The target is a cytochrome c5 family protein.

Target sequence: MSKEAIEKRIEPAAQHYVAGEQSDQQASSGGGARSGEQVYNPFCAACHTSGVMGAPKINNAEDWEPRLAQGMDTVLSHAINGYNAMPPKGTCSDCSDDEIQAAIDYMIADI

Starting antibody Fv, numbered sequentially along each chain: VH: QITLKESGPTLVKPTQTLTLTCTVSGFSLTRYLIHWIRQPPGKALEWLGVIDSDDNKMYNAAFMSRLTITKDNSKNQVVLTMNNMDPVDTATYYCAREDYARGGLDYWGQGTLVTVSS VL: DIQMTQSPSSLSASVGDRVTITCKASQDIYGDLAWYQQKPGKAPKLLIYDASTRFTGVPDRFSGSGYGTDFTFTISSLQPEDIATYFCQQDTRLPWTFGQGTKLEIK

The two are predicted to dock like this:
Amino acid sequence: MSKEAIEKRIEPAAQHYVAGEQSDQQASSGGGARSGEQVYNPFCAACHTSGVMGAPKINNAEDWEPRLAQGMDTVLSHAINGYNAMPPKGTCSDCSDDEIQAAIDYMIADI
Amino acid sequence: QITLKESGPTLVKPTQTLTLTCTVSGFSLTRYLIHWIRQPPGKALEWLGVIDSDDNKMYNAAFMSRLTITKDNSKNQVVLTMNNMDPVDTATYYCAREDYARGGLDYWGQGTLVTVSS
Amino acid sequence: DIQMTQSPSSLSASVGDRVTITCKASQDIYGDLAWYQQKPGKAPKLLIYDASTRFTGVPDRFSGSGYGTDFTFTISSLQPEDIATYFCQQDTRLPWTFGQGTKLEIK
Repeated sequence: MSKEAIEKRIEPAAQHYVAGEQSDQQASSGGGARSGEQVYNPFCAACHTSGVMGAPKINNAEDWEPRLAQGMDTVLSHAINGYNAMPPKGTCSDCSDDEIQAAIDYMIADI
Repeated sequence: QITLKESGPTLVKPTQTLTLTCTVSGFSLTRYLIHWIRQPPGKALEWLGVIDSDDNKMYNAAFMSRLTITKDNSKNQVVLTMNNMDPVDTATYYCAREDYARGGLDYWGQGTLVTVSS
Repeated sequence: DIQMTQSPSSLSASVGDRVTITCKASQDIYGDLAWYQQKPGKAPKLLIYDASTRFTGVPDRFSGSGYGTDFTFTISSLQPEDIATYFCQQDTRLPWTFGQGTKLEIK
């Protein structure tokens, strides 16, 4: 299941002449970026669900308000580089900065 | 009104184990972190360790082999145990509260001087 | 461990003077710096957290600034009750570390 299957499936040259754009785009097939939830569950939930060592709890406005008041750049820098008991990137060594930002956005989505 | 108070022996002999109790009032140990910090005479403050609301702990690596922090939420008490005391451990010992909503250590106990001397 | 280098170690000033104390971290601590006041025989009192935010009840004459590694604490108009040792503390990485302190005296 390799490059061949992908190349065979996606021959867009003929498509754009007739009805090119119906085939799309498959956001979830992403070999690329993980969603905030996909990062949160394996790497962040252990600490951010219950508030281990003062970690702000997911969707808890009272916990997150003081952190967000420092500015999102600081919040992101803490998450990427580590902060007290929080390890760098929550131990997700292969997470991109954008994936870490998406996890933060997921944790504050329902505030 | 928020208070913390350290209690325990003020004189300890070398090699003995120190046990200090921090008794808190005006807030719940189930919602805040408690730190232990000491200040040797004439020197800077030294952070020793922390215990969170769920009994997770982190210790300063310099003291980790001989330091234990425990707590009893029902008694409003946090206990520091430090084994194998030495005269260089002579210091004022403080417990302090970490404000989960703000940075810094917002409330401190008055401190207790522990002298380690033969 | 992050070293906190504070200067000066002591200073004397007159009532009404502007006093400035600096604190330098050995590595980036963002804005994660607190300032404390400690009078002889007493516990430290929190004045400033997150580099620049005054703790509840702290007079407006106390202020802090900085980000990264270089931080400043200022008393805009020194009062007689401000005689104390002042020190900084980083709270970005465990173990938390403290400056050696600045002993402030009134001339």

Every structure and binding outcome here is a computed prediction, and nothing has been measured.

## Design 1: Heavy-chain D52F/A101V

Heavy-chain D52F/A101V is far inferior to the starting design by the score. In CDR-H2, D52 rests against target M53 and hydrogen-bonds to its backbone, while A101 in CDR-H3 only grazes target P66. The variant cannot be placed reliably on the target. Phenylalanine's inability to make that hydrogen bond is a plausible cause, though valine may contribute.

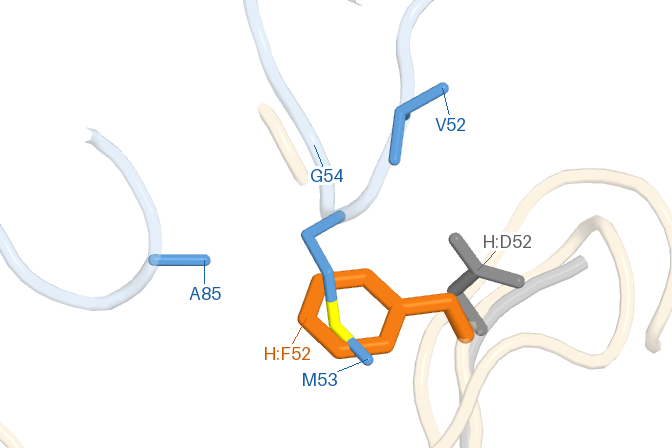
Heavy-chain D52F overlaid on the earlier pose, with the old side chain gray, the new one orange, and target V52, M53, G54 and A85 blue. Here and below, any dashes link polar atoms that lie close in one sampled model; the text counts only contacts that most of the models share.

## Design 2: Light-chain T92L/W96F

Light-chain T92L/W96F also proves far inferior. Both original CDR-L3 residues hold target N84: T92 through a bond between backbones, W96 through packing and a hydrogen bond. The new binding arrangement is uncertain, but phenylalanine lacks tryptophan's ring NH, which may leave the target's amide short of a partner.

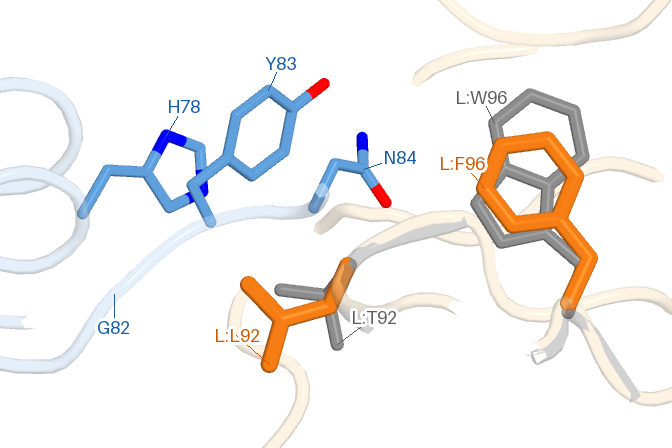
Light-chain T92L/W96F overlaid on the earlier pose, near target H78, G82, Y83 and N84.

## Design 3: Heavy-chain D52L

Heavy-chain D52L alone is far inferior by the score, and yields no dependable complex. Leucine might seem a natural neighbor for target M53, but its side chain cannot accept a hydrogen bond from the backbone as aspartate does. That polar contact probably matters more than added hydrophobic surface.

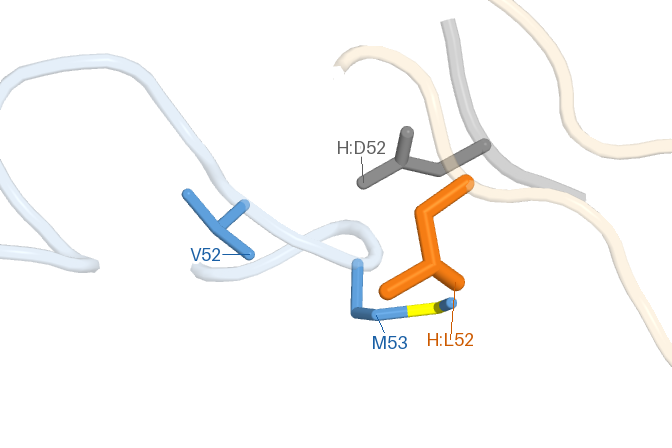
Heavy-chain D52L overlaid on the earlier pose, beside target V52 and M53.

## Design 4: Light-chain T92S/W96Y

With light-chain T92S/W96Y, the result is far inferior to the start. Whether the bonds to target N84 survive is unclear. Serine keeps the backbone groups that threonine uses, and tyrosine can donate a hydrogen bond, but from a different position than tryptophan. The geometry may therefore be wrong even though the chemistry is similar.

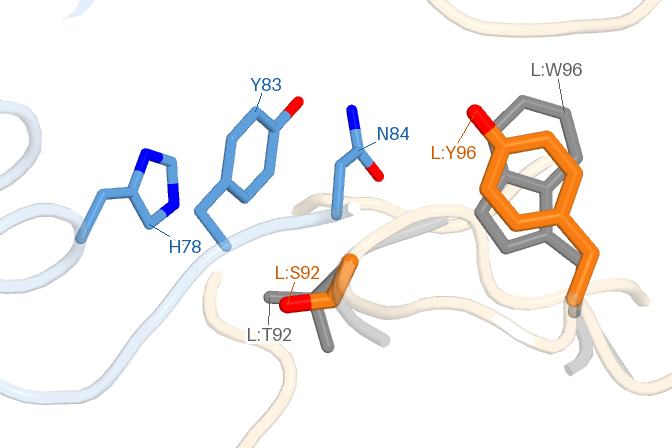
Light-chain T92S/W96Y with target H78, Y83 and N84.

## Design 5: Heavy-chain N56E/K57I

By the score, heavy-chain N56E/K57I is far inferior. These CDR-H2 positions start out peripheral: both brush target M53, and N56 also skims target V52. The pair makes the loop more negative and leaves the docking uncertain, but such light contacts do not explain so large a loss.

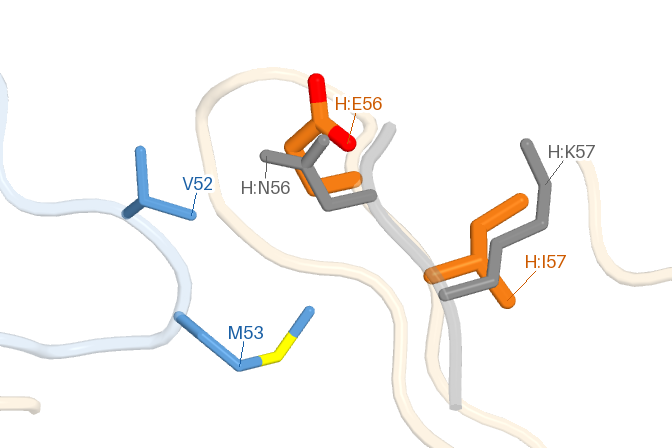
Heavy-chain N56E/K57I beside target V52 and M53.

## Design 6: Light-chain Y30H

Light-chain Y30H is far inferior to the starting design. In CDR-L1, Y30 lies against target S77 and H78 and hydrogen-bonds to target N81. No trustworthy placement emerges with histidine, which may be too short to span these helical residues.

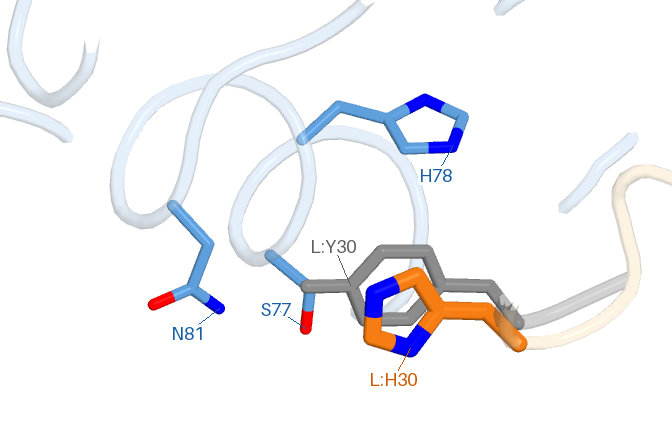
Light-chain Y30H overlaid on the earlier pose, with target S77, H78 and N81.

## Design 7: Light-chain L94G

The score marks light-chain L94G as far inferior. L94 in CDR-L3 presses against target N84, and without it the complex is poorly defined. Glycine removes that packing surface and may also loosen the loop.

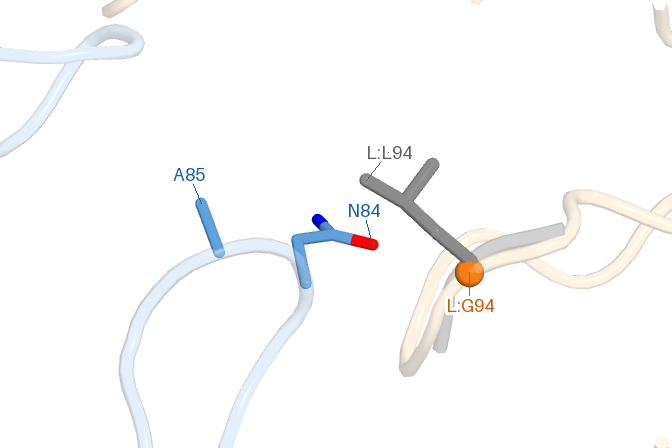
Light-chain L94G overlaid on the earlier pose, near target N84 and A85.

## Design 8: Heavy-chain N56D/Y100F

Heavy-chain N56D/Y100F is inferior, though less severely than the preceding designs. N56 has only glancing contacts, whereas Y100 in CDR-H3 hydrogen-bonds to target E62 and, through its backbone, to target R67. The new contacts are uncertain, and either the missing hydroxyl or the added charge could be responsible.

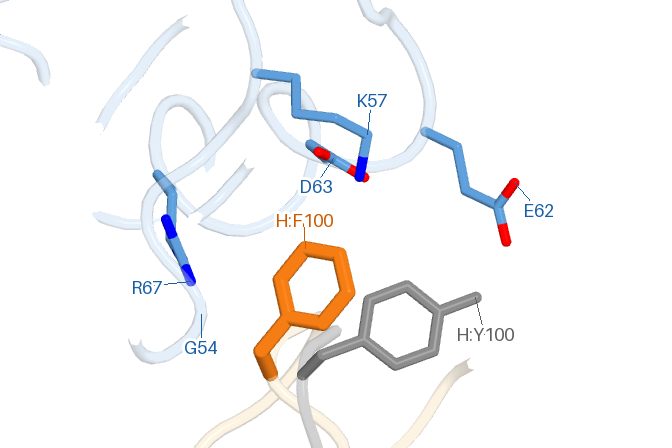
Heavy-chain Y100F among target G54, K57, E62, D63 and R67.

## Design 9: Heavy-chain T30E, light-chain W96Y

Combining heavy-chain T30E with light-chain W96Y gives a far inferior design, with no reliable binding arrangement. T30 in CDR-H1 has no consistent target contact, so suspicion falls on replacing the tryptophan beside target N84, although that substitution is not isolated.

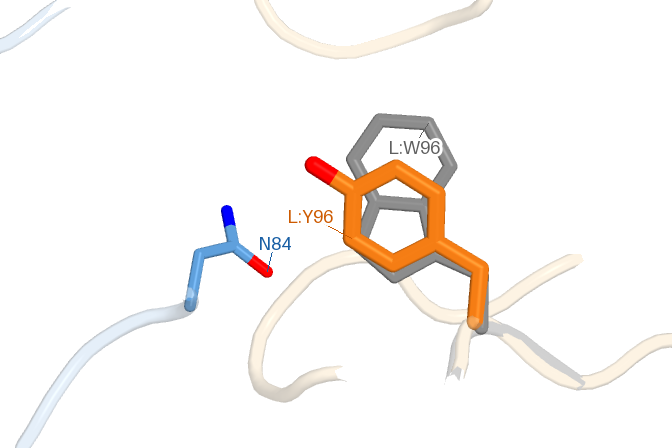
Light-chain W96Y overlaid on the earlier pose, next to target N84.

## Design 10: Light-chain D50L

Light-chain D50L is superior by the score and replaces the start as the working design. This CDR-L2 position sits against target Q70 both before and after. Leucine probably suits the contact because it can cover glutamine's methylene groups without the cost of partly burying a charge.

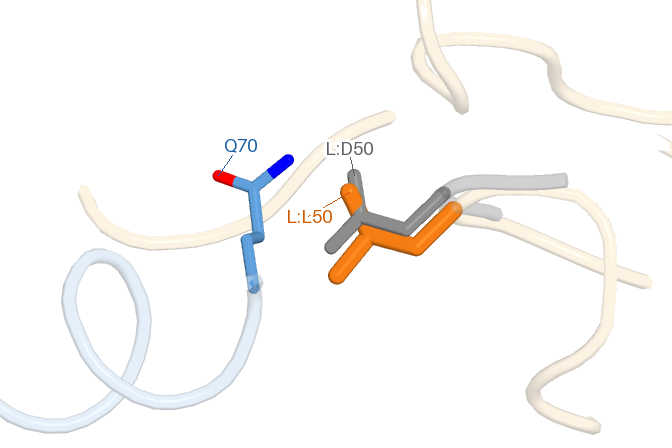
Light-chain D50L beside target Q70.

## Design 11: Heavy-chain N56Q, light-chain Y30F

Heavy-chain N56Q with light-chain Y30F is far inferior to the working design. In that design, heavy-chain N56 leans on target V52, as does its replacement. Light-chain F30 keeps the packing against target S77 and H78 but loses the hydrogen bond to target N81. Nearby, light-chain D32 loses a bond to target Q70 and gains contact with target Y83. The tyrosine hydroxyl appears valuable, though the other substitution may share the blame.

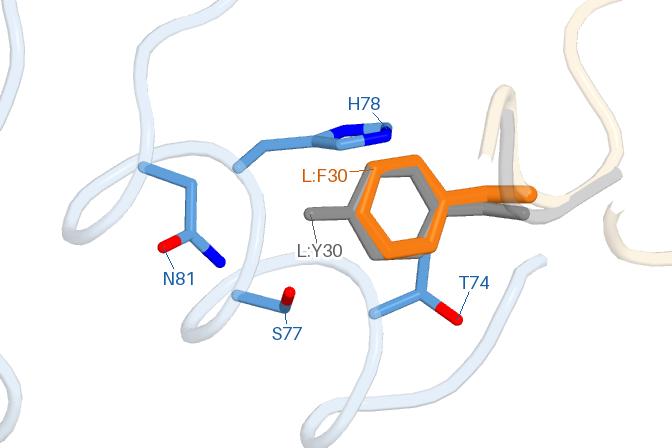
Light-chain Y30F with target T74, S77, H78 and N81.

## Design 12: Heavy-chain D54Y/Y100N

Heavy-chain D54Y/Y100N comes out superior, and both substitutions join the working design. Where D54 in CDR-H2 scarcely reaches target S50, tyrosine covers target S50 and V52 and hydrogen-bonds to the S50 backbone.

In the previous working design, heavy-chain Y100 lies against target G54 and D63 and bonds to the latter. N100 instead makes a backbone hydrogen bond to target R67. Heavy-chain R31 also loses a salt bridge with target E62, and heavy-chain N56 its contact with target V52. The new tyrosine plausibly outweighs these losses, but neither substitution can be credited alone.

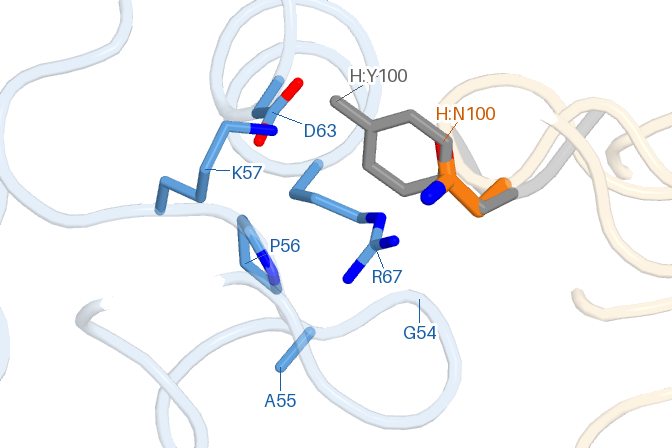
Heavy-chain Y100N among target G54, A55, P56, K57, D63 and R67.

## Design 13: Heavy-chain Y54F

Heavy-chain Y54F is about level with the working design by the score, and is not adopted. Phenylalanine still covers target S50 and V52 but forms no hydrogen bond. At this position, the ring seems to matter more than the hydroxyl.

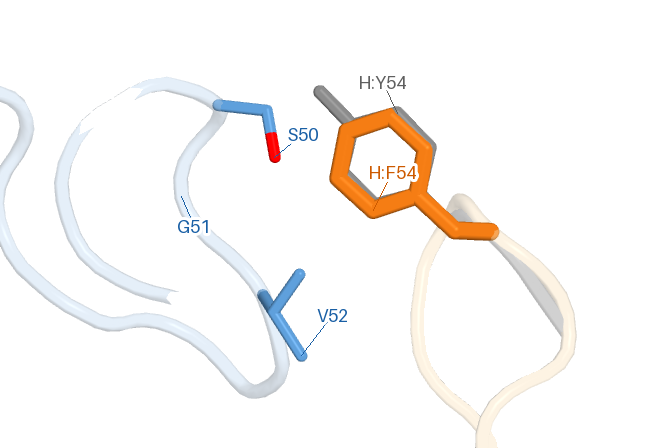
Heavy-chain Y54F beside target S50, G51 and V52.

## Design 14: Light-chain L50Y/D91S

By the score, light-chain L50Y/D91S is superior, and it becomes the working design. Y50 retains the contact with target Q70 and extends to target P66, whose ring is a good partner for an aromatic side chain. S91 in CDR-L3 sheds a charge while keeping its backbone bond to target N84.

Elsewhere, heavy-chain N100 gains a hydrogen bond to the backbone of target E62. Heavy-chain V50 loses its contact with target M53, and target N84 loses its packing with light-chain W96 and its bond to the light-chain R93 backbone. Broader coverage of the helix may explain the gain, as may the removed charge.

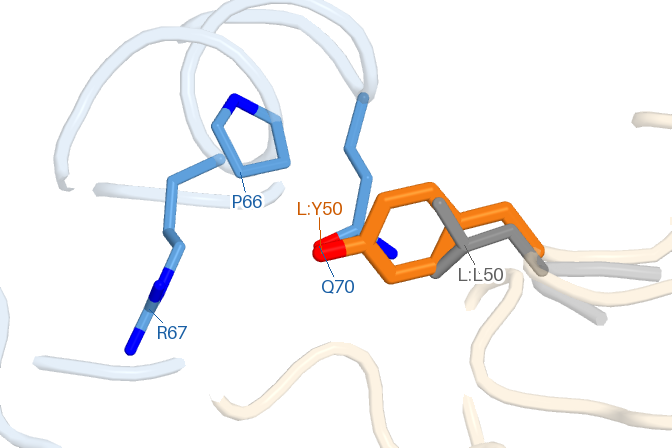
Light-chain L50Y with target P66, R67 and Q70.

## Design 15: Heavy-chain N100Y, light-chain D32I

Heavy-chain N100Y with light-chain D32I is far inferior, and its placement is unreliable. Beforehand, N100 bonds to target E62 and R67, and D32 in CDR-L1 to target Q70 and H78. Earlier working designs tolerate heavy-chain Y100, so the likelier problem is isoleucine, whose side chain cannot replace either of aspartate's hydrogen bonds.

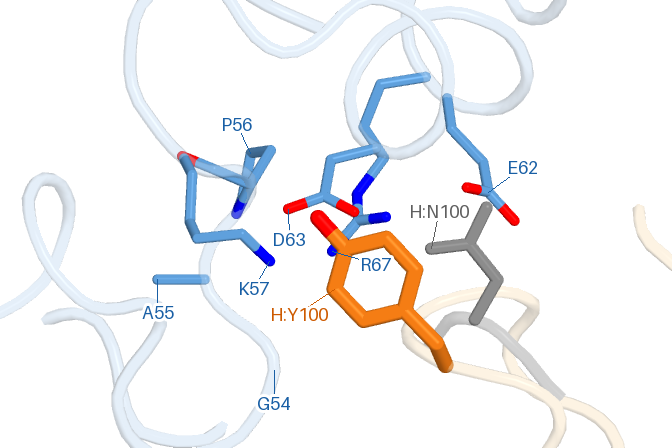
Heavy-chain N100Y overlaid on the earlier pose, among target G54, A55, P56, K57, E62, D63 and R67.

## Design 16: Light-chain Y30Q/W96T

Light-chain Y30Q/W96T is far inferior by the score. Q30 trades tyrosine's contacts with target T74, S77, H78 and N81 for a hydrogen bond to S77. T96 loses the bond to target N84 and finds no stable partner.

The antibody also shifts. Heavy-chain N100 and R102 release target E62 and P66, respectively, and heavy-chain A101 moves from target G54 to P66. A salt bridge from heavy-chain R31 to target E62 and packing of light-chain D32 against target H78 appear, but apparently cannot compensate for the lost aromatic rings.

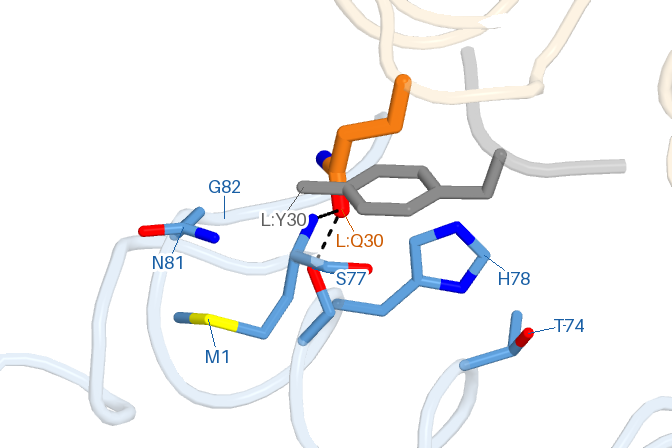
Light-chain Y30Q with target M1, T74, S77, H78, N81 and G82.

## Design 17: Heavy-chain K57F

Heavy-chain K57F leaves the score essentially unchanged, so lysine stays. Either residue only grazes target M53, suggesting that a ring here has little to engage.

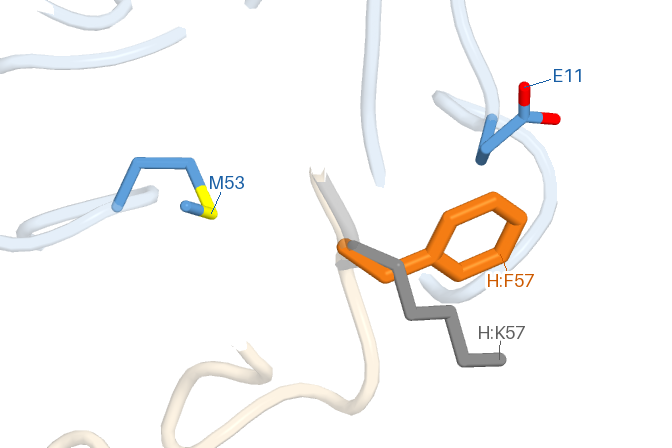
Heavy-chain K57F near target E11 and M53, with the old binder overlaid on the new pose.

## What the predictions favor

Design 14 is the best overall, far superior to the start by the score and with a confidently predicted interface. Relative to the start, it carries heavy-chain D54Y/Y100N and light-chain D50Y/D91S.

Final sequence: VH: QITLKESGPTLVKPTQTLTLTCTVSGFSLTRYLIHWIRQPPGKALEWLGVIDSYDNKMYNAAFMSRLTITKDNSKNQVVLTMNNMDPVDTATYYCAREDNARGGLDYWGQGTLVTVSS VL: DIQMTQSPSSLSASVGDRVTITCKASQDIYGDLAWYQQKPGKAPKLLIYYASTRFTGVPDRFSGSGYGTDFTFTISSLQPEDIATYFCQQSTRLPWTFGQGTKLEIK

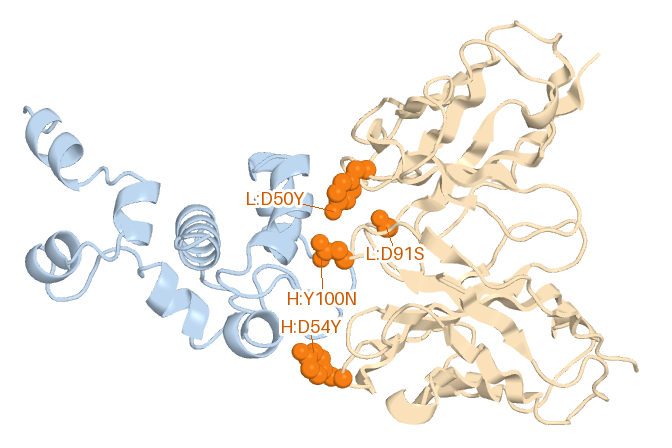
The final complex, with the target pale blue, the binder pale orange, and side chains that differ from the start as orange spheres.

Along the target loop from S50 to G54, the predictions favor a hydrogen-bonding aspartate at heavy-chain 52 and an aromatic ring at heavy-chain 54, with heavy-chain L33 and M58 providing hydrophobic contact to target M53. Heavy-chain N100 fits beside target E62 and R67, although its separate benefit is untested.

Against the target helices, they favor light-chain Y30 for both ring and hydroxyl, light-chain D32 for its hydrogen bonds, and leucine or tyrosine over aspartate at light-chain 50. Around target N84, they favor keeping light-chain L94 and W96, along with the backbone bonds from light-chain 91 and 92.

They argue against hydrophobic replacements for heavy-chain D52 and against shrinking light-chain Y30 or L94. Replacing light-chain D32 or W96 also looks risky, as does heavy-chain N56E/K57I, though that evidence comes only from paired substitutions. Overall, predicted binding improves when the central polar contacts are largely preserved and uncharged packing surface is added beside them.